# An antibody interface with a peptidase S24/S26 domain protein

The target was a peptidase S24/S26A/S26B/S26C domain-containing protein from the Bacteroidota/Chlorobiota group: MITKLGASDETTIRFFMSAAPCGRAPHMTEDEGTDLNFTAYWVPNPRDSYSVIATGDSMEDARIFAGDMLVIDAGRETIDGNIIVAWLNGELTVKRLQHDAEGRVMLVAENRKYAPMTITEHDDFRVLGIVTSVHRKL

The starting binder was an antibody Fv: VH: EVQLVQSGAEVKKPGSSVKVSCKASGGTFRDYIISWVRQAPGQGLEWMGGIIPIFDTTNYAQKFQGRVTITADESTSTAYMELSSLRSEDTAVYYCARSDFFRPLLPSWGQGTLVTVSS VL: NFMLTQPHSVSESPGKTVTISCTRSSGSITLNPVYWYQQRPGSAPTTVIYRSSELPSGVPDRFSGSIDSSSNSASLTISGLKTEDEADYYCQSEEISNRRWVFGGGTKLTVL

The predicted pose of the binder on its target:
């Protein structure tokens, strides 16, 4: 299921830089935070963006799980390493985009139980956009 | 099977506007991308722009930005292309073509509309 | 953001095979499907290849499409060339961005 994202949303939340304790403690003289427009932060191109719900387990090592909402940007060209949504042989699929040594497009699952797939002119294939964020309600 | 029928030929004066219609039958109109392509005499095919009705988005080739307006009316399954400030070099056959946003289906082409711009 | 480059013209004798190339300037030719159109004088274009290699119903199987990733190009091949194949041929692909169409410049095929 594909859902077009709204054209605008002015909802904000307070964002704090100091909320990342995994590294060295940052130098913090004043961390008042900044107001973050949540939709604009995650969906910088709302005109060209839409969402899909992930299914299956082929992207679990990229921490994409069944039921996750993916934000897709159809307004950018791809580069290797992007996670993409594509039409492939009758189905929508989510894979990492690569090219092999011969320059052919290769779709790589982020799950070792799935083999990479090289795309040829005999495949019914179209890249639909780039996954820019993953969202999960808990 | 999707079929596209365009409005008839037009003769226009420089500086005026033309609006070409493209009525689709068959299929589900909101799933279409309707593209507009023109061809001047002796020239190649030139993409002008397109509309994706389900997303209510239009995209225009840079050359036509500001002069072309593409719209769609879902209730009548009709797309429109309006080209303003016509010049003699806008004399061309104008085609609409249908494709799909998700699937790389066989495109359908309209029959073409000759627009002649002369004084 | 990319261009498709075709030869301006090709010619070949009836019964022979001709190949028309379509080279993509940037990004991989395999990212989006390639379409081929035939256009006879005075007529609308008709599709002879879609999905890079698929033939529409009614198109003779002497037409074929292929991709060469190493040269970043698509090709239209017409075997058993007939005089009725004399036409202009265009390749077309899409940018991923907003489904913008990109056409090659066209190739005039002459059958002598």
């Amino acid at each position: 299921m594909i859902t077009k994202l709204g054209a605008s949303d002015e909802t904000t939340i307070r964002f704090f830089m100091s909320a990342a304790p995994c590294g060295r403690a940052p130098h913090m003289t004043e961390d008042e935070g900044t107001d973050l427009n949540f939709t604009a932060y995650w969906v910088p191109n709302p005109r060209d963006s839409y969402s899909v719900i992930a299914t299956g387990d082929s992207m679990e090592d990229a921490r994409i799980f069944a039921g996750d909402m993916l934000v897709i940007d159809a307004g950018r060209e791809t580069i290797d390493g992007n996670i993409i949504v594509a039409w492939l042989n009758g189905e929508l699929t989510v894979k990492r985009l690569q090219h092999d040594a011969e320059g052919r497009v290769m779709l790589v699952a982020e799950n070792r139980k799935y083999a990479p797939m090289t795309i040829t002119e005999h495949d019914d294939f179209r890249v639909l956009g780039i996954v820019t964020s993953v969202h999960r309600k808990l | 099977e999707v079929q596209l029928v365009q409005s008839g030929a037009e003769v226009k004066k420089p500086g005026s506007s033309v609006k070409v219609s493209c009525k689709a039958s068959g299929g589900t109109f909101r799933d279409y991308i309707i593209s507009w392509v023109r061809q001047a005499p002796g020239q190649g095919l030139e993409w002008m722009g397109g509309i994706i009705p389900i997303f209510d988005t239009t995209n225009y080739a840079q050359k036509f930005q500001g002069r072309v307006t593409i719209t769609a009316d879902e209730s009548t399954s009709t797309a429109y292309m309006e080209l303003s400030s016509l010049r003699s070099e806008d004399t061309a056959v104008y085609y609409c073509a249908r494709s799909d946003f998700f699937r790389p289906l066989l495109p359908s082409w309209g029959q073409g509309t000759l627009v002649t711009v002369s004084s | 953001n990319f261009m498709l480059t075709q030869p301006h013209s090709v010619s070949e004798s009836p019964g022979k095979t001709v190949t028309i190339s379509c080279t993509r300037s940037s990004g991989s030719i395999t990212l989006n499907p390639v379409y081929w159109y035939q256009q006879r004088p005075g007529s609308a274009p008709t599709t002879v290849i879609y999905r890079s290699s698929e033939l529409p119903s009614g198109v003779p199987d002497r037409f074929s499409g292929s991709i060469d990733s190493s040269s970043n190009s698509a090709s239209l091949t017409i075997s058993g060339l007939k005089t009725e194949d004399e036409a202009d041929y265009y390749c077309q692909s899409e940018e991923i961005s907003n489904r913008r169409w990109v056409f090659g410049g066209g190739t005039k095929l002459t059958v002598l």

The site included hydrophobic strand residues (target Tyr50, Trp87, Leu97, Val105, Val127 and Leu128), target Arg126, and the target loop from Ala74 to Thr78. Numbering runs sequentially along each chain, without an antibody numbering scheme. All structures and binding changes came from a computational model, and none was measured.

## CDR-L1 and the strands at target Val105

The first variant changed light-chain Thr30 to Trp, and predicted target engagement fell relative to the starting design. Threonine had rested against target Val105 and hydrogen-bonded to its backbone. Tryptophan could not be placed reliably, perhaps because its rigid rings were too bulky. Thr30 was kept.

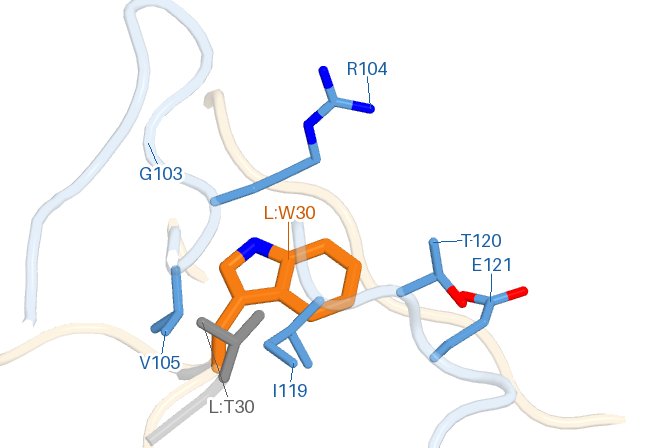
Light-chain Thr30 (gray) to Trp (orange), with target residues including Val105 and Thr120 in blue. These views use one predicted model apiece and draw its polar contacts as dashes; the text goes by what most predictions agree on, which may be fewer bonds.

With light-chain Leu31 changed to Ala, the interface was predicted to become far weaker. Leucine had touched target Leu97 and Val105 and shared a backbone hydrogen bond with target Val127. Alanine's placement was uncertain, but a methyl group was probably too small to cover this hydrophobic patch. Leu31 stayed.

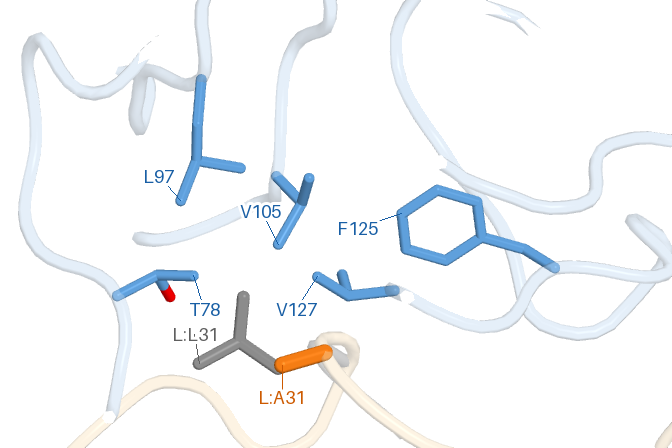
Light-chain Leu31 to Ala, beside target Leu97, Val105 and Val127.

Light-chain Leu31 to Ile likely made the modelled binder neither tighter nor looser, and was not adopted. Isoleucine kept both hydrophobic contacts and traded the backbone bond for packing against target Val127. A nonpolar side chain of similar size apparently sufficed.

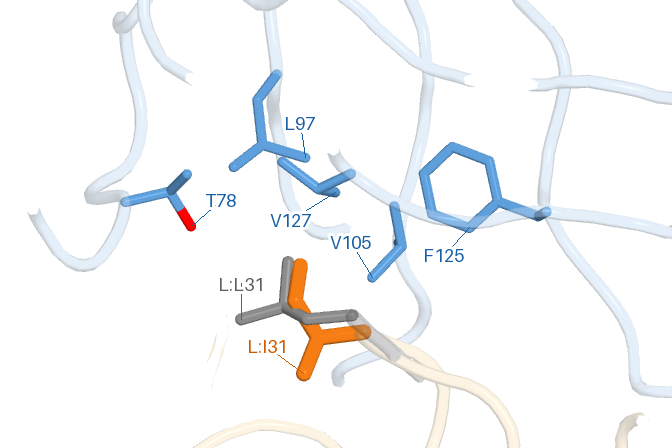
Light-chain Leu31 to Ile, beside target Leu97, Val105 and Val127.

Relative to the best design so far, light-chain Leu31 to Glu with light-chain Ser53 to Thr was predicted to bind far worse, and both were discarded. Ser53, in CDR-L2, had touched target Glu121 and hydrogen-bonded to its backbone. Neither new residue had a dependable position. Burying a charge in the hydrophobic patch was a plausible cause, although the substitutions were not tested separately.

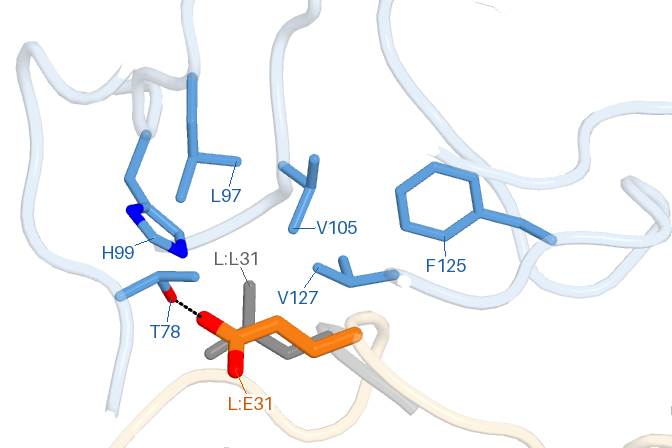
Light-chain Leu31 to Glu, near target Leu97, His99, Val105 and Val127.

## Contacts across CDR-L1 and CDR-L3

Light-chain Thr30 to Ser with light-chain Arg99 to Lys left predicted engagement comparable, and neither was retained. Serine still touched target Val105 but lacked the hydrogen bond. Lysine lost arginine's contact with target Leu128 and remained a positive charge near target Arg126. A new backbone bond between light-chain Ser70 and target Glu102 may have offset the losses.

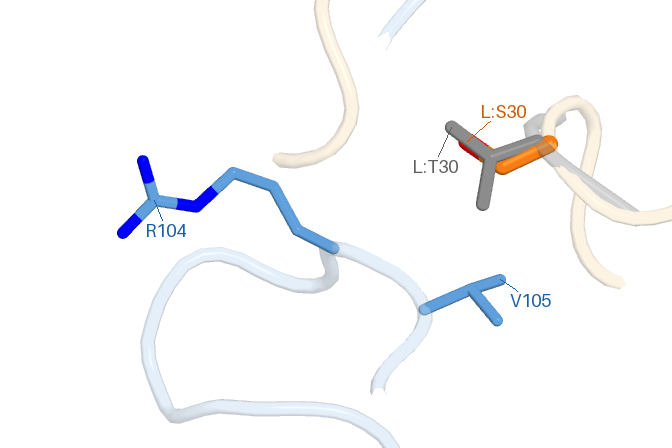
Light-chain Thr30 to Ser, beside target Arg104 and Val105.

With light-chain Glu95 changed to Leu, the computed interface became neither stronger nor weaker, so Glu95 stayed. The substitution removed a negative charge near target Glu77, but leucine found no lasting contact. Light-chain Ile96 and Ser97 also lost their backbone hydrogen bonds to that target glutamate, possibly cancelling any relief from repulsion.

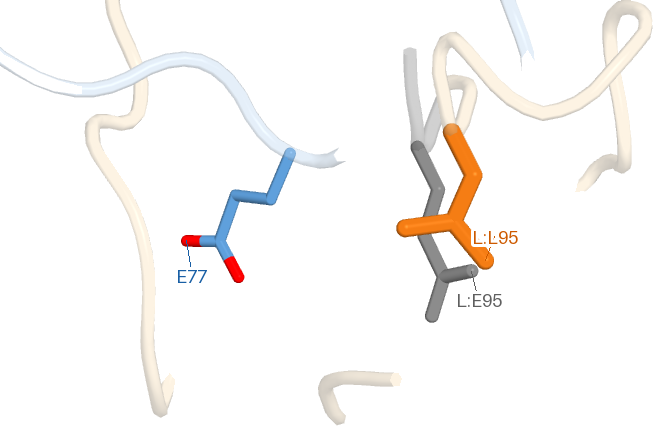
Light-chain Glu95 to Leu, near target Glu77.

Light-chain Thr30 to Met likely made the modelled binder tighter, giving a new best design so far. Methionine gave up the hydrogen bond but lay against target Val105 and reached target Thr120. Its flexible, unbranched chain probably extended the packing where serine was too short and tryptophan too bulky.

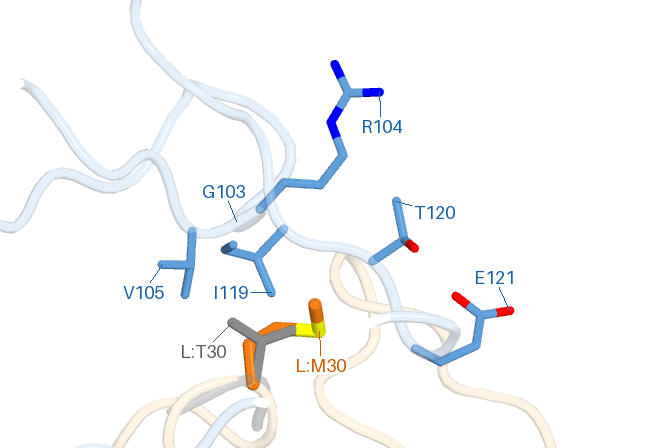
Light-chain Thr30 to Met, near target Val105, Ile119 and Thr120.

## CDR-H3 at target Trp87

Relative to that design, heavy-chain Phe102 to Leu was predicted to bind better and was carried forward. Phenylalanine had contacted target Ile2, Trp87, Leu92 and Leu128. Leucine kept all but the first and added a hydrogen bond from its backbone to target Arg126. The smaller side chain may have let the loop settle closer while preserving hydrophobic contact.

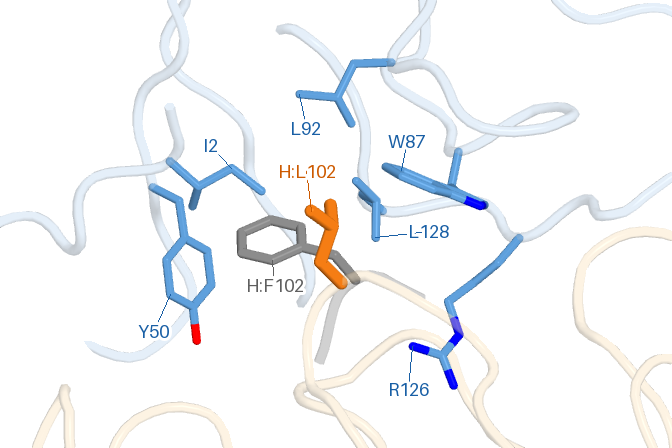
Heavy-chain Phe102 to Leu, among target Trp87, Leu92, Arg126 and Leu128.

## CDR-L3 between target Ala74 and Val127

Light-chain Ile96 to Thr had little effect on predicted engagement and was set aside. Threonine preserved the contact with target Val127 and also touched target Ala74, suggesting that a smaller, more polar branched residue was tolerated.

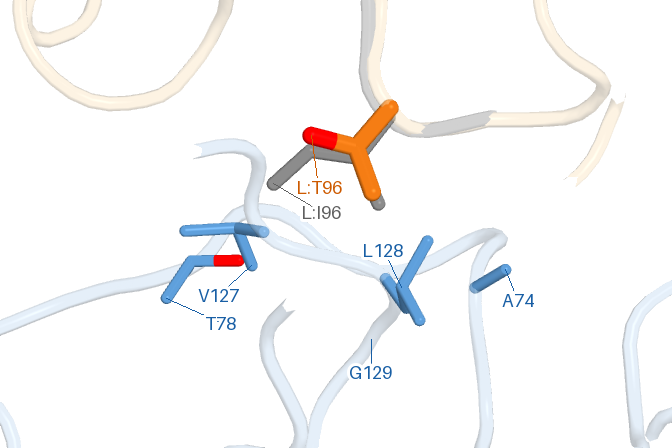
Light-chain Ile96 to Thr, near target Ala74, Thr78 and Val127.

With light-chain Arg99 changed to Asn, the interface was predicted to weaken, and arginine was retained. Despite their like charges, Arg99 now lay against target Arg126, and it hydrogen-bonded to the backbone of target Val127. Asparagine, probably too short, made no consistent contact. Light-chain Asn98 also lost a hydrogen bond to target Asp48.

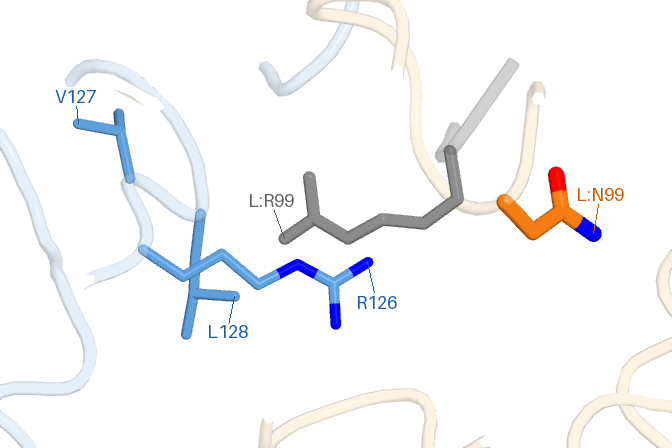
Light-chain Arg99 to Asn, beside target Arg126, Val127 and Leu128.

Light-chain Arg99 to Tyr likely made the modelled binder looser and was dropped. Tyrosine only grazed target Tyr50 and replaced none of arginine's interactions. Bulk alone seemed a poor substitute for a long, flexible side chain ending in a hydrogen-bond donor, features shared by the lysine tolerated earlier.

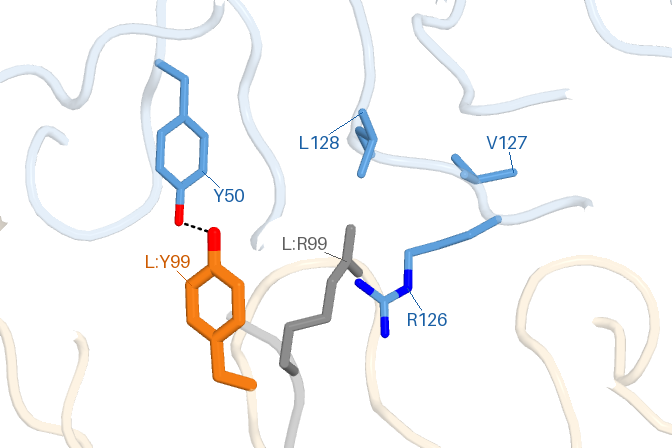
Light-chain Arg99 to Tyr, near target Tyr50, Arg126 and Val127.

Relative to the best design so far, light-chain Ile96 to Phe with light-chain Ser97 to Gly was predicted to bind better, and both were adopted. Where isoleucine had touched target Val127, phenylalanine spread across target Gly75, Arg76 and Glu77. Glycine gave up serine's contact with target Gly75 but kept its backbone bond to target Ala74, to which light-chain Asn98 now also bonded. Glycine may have made room for the ring, but neither substitution could be credited alone.

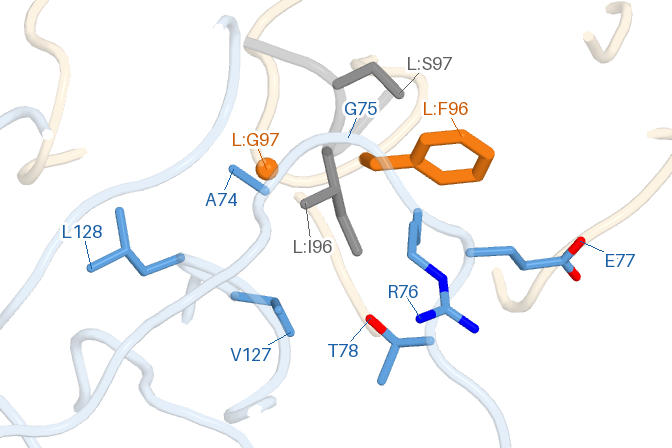
Light-chain Ile96 to Phe and Ser97 to Gly, along target Ala74 through Thr78.

Light-chain Phe96 to Trp gave comparable predicted engagement, so phenylalanine remained. Tryptophan covered the same stretch, target Gly75 through Glu77, and its larger ring system found no additional partner.

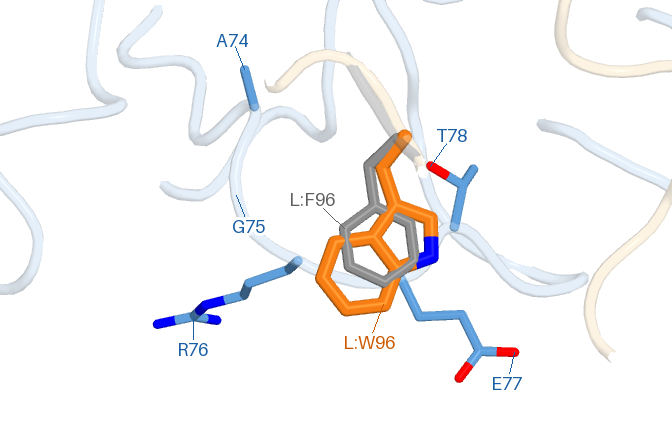
Light-chain Phe96 to Trp, beside target Gly75, Arg76 and Glu77.

## CDR-L1 at target His99

With light-chain Ser28 changed to Asn, the computed interface was about as strong as before, and serine was kept. Asparagine preserved the hydrogen bond to target His99 but not the packing against it. Light-chain Met30 and Leu31 gained hydrophobic contacts while light-chain Ser69 and Ser70 lost bonds to target Glu102, changes that may have balanced.

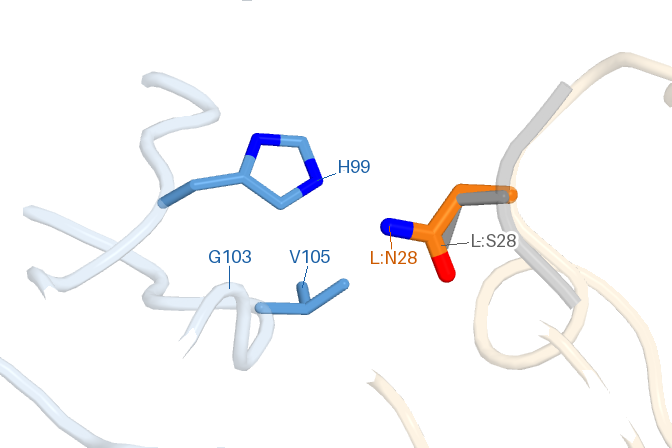
Light-chain Ser28 to Asn, near target His99, Gly103 and Val105.

## CDR-H3 around target Arg126

Heavy-chain Phe101 to Gly likely made the modelled binder far looser and was rejected. The ring had nestled against target Ile2, Tyr50 and Leu128 while the backbone bonded to target Arg126. Glycine merely brushed that arginine, and heavy-chain Leu102 and Arg103 lost their backbone bonds to it too. Phenylalanine therefore appeared both to cover hydrophobic surface and to hold the loop in shape.

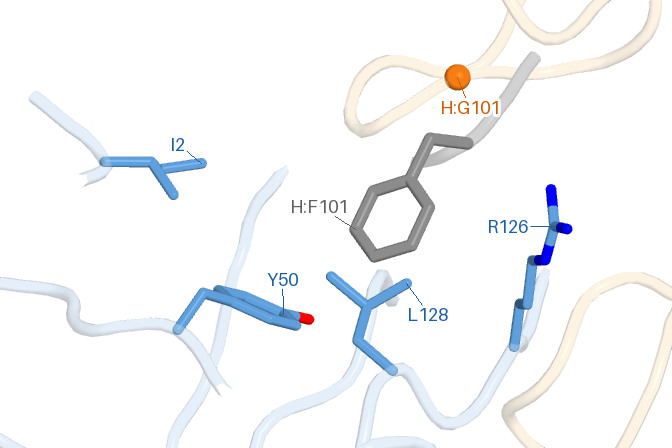
Heavy-chain Phe101 to Gly, among target Ile2, Tyr50, Arg126 and Leu128.

Relative to the best design so far, heavy-chain Pro104 to Ile was expected to bind about equally and was not taken up. Isoleucine retained the contacts with target Asp124 and Arg126 and added target Phe125. Proline's rigid ring did not seem essential here.

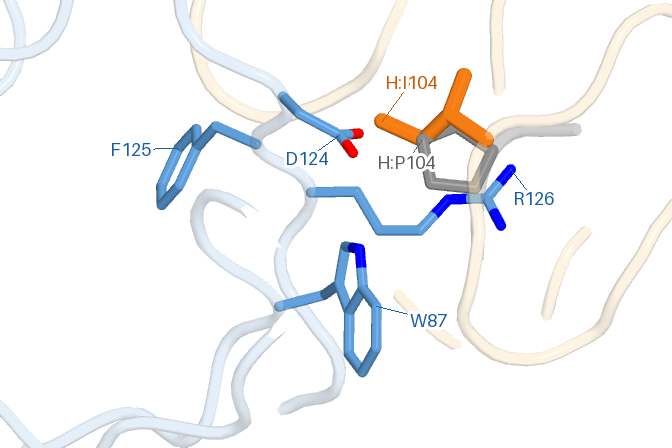
Heavy-chain Pro104 to Ile, beside target Asp124, Phe125 and Arg126.

## The whole interface

The best design overall combined heavy-chain Phe102 to Leu with light-chain Thr30 to Met, Ile96 to Phe and Ser97 to Gly. Its interface was modelled with confidence, and it was predicted to bind far better than the starting design.

Its sequence was: VH: EVQLVQSGAEVKKPGSSVKVSCKASGGTFRDYIISWVRQAPGQGLEWMGGIIPIFDTTNYAQKFQGRVTITADESTSTAYMELSSLRSEDTAVYYCARSDFLRPLLPSWGQGTLVTVSS VL: NFMLTQPHSVSESPGKTVTISCTRSSGSIMLNPVYWYQQRPGSAPTTVIYRSSELPSGVPDRFSGSIDSSSNSASLTISGLKTEDEADYYCQSEEFGNRRWVFGGGTKLTVL

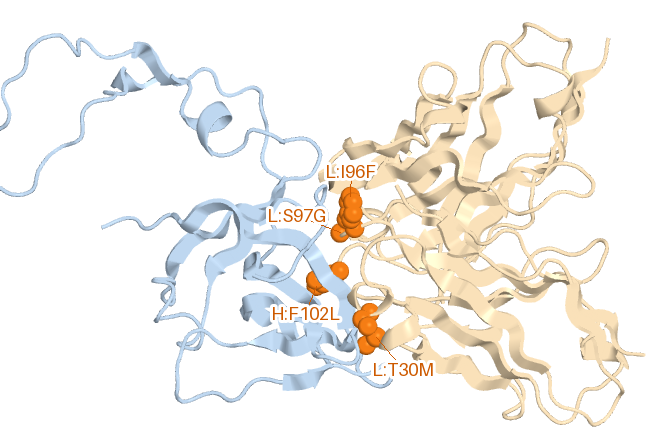
The final complex, with the target in pale blue, the binder in pale orange and the substituted side chains as orange spheres.

The predictions favored a binder that surrounded target Arg126 with backbone hydrogen bonds from heavy-chain residues 100 to 103 and a salt bridge from light-chain Glu94. Hydrophobic packing flanked this polar center: an aromatic ring at heavy-chain 101, leucine at heavy-chain 102, flexible methionine at light-chain 30, and leucine or isoleucine at light-chain 31. They also favored an aromatic residue at light-chain 96 paired with glycine at 97, and a long basic side chain at light-chain 99 despite the nearby positive charge.

The predictions argued against glycine at heavy-chain 101, tryptophan at light-chain 30, asparagine or tyrosine at light-chain 99, and a very small residue, or probably an acidic one, at light-chain 31.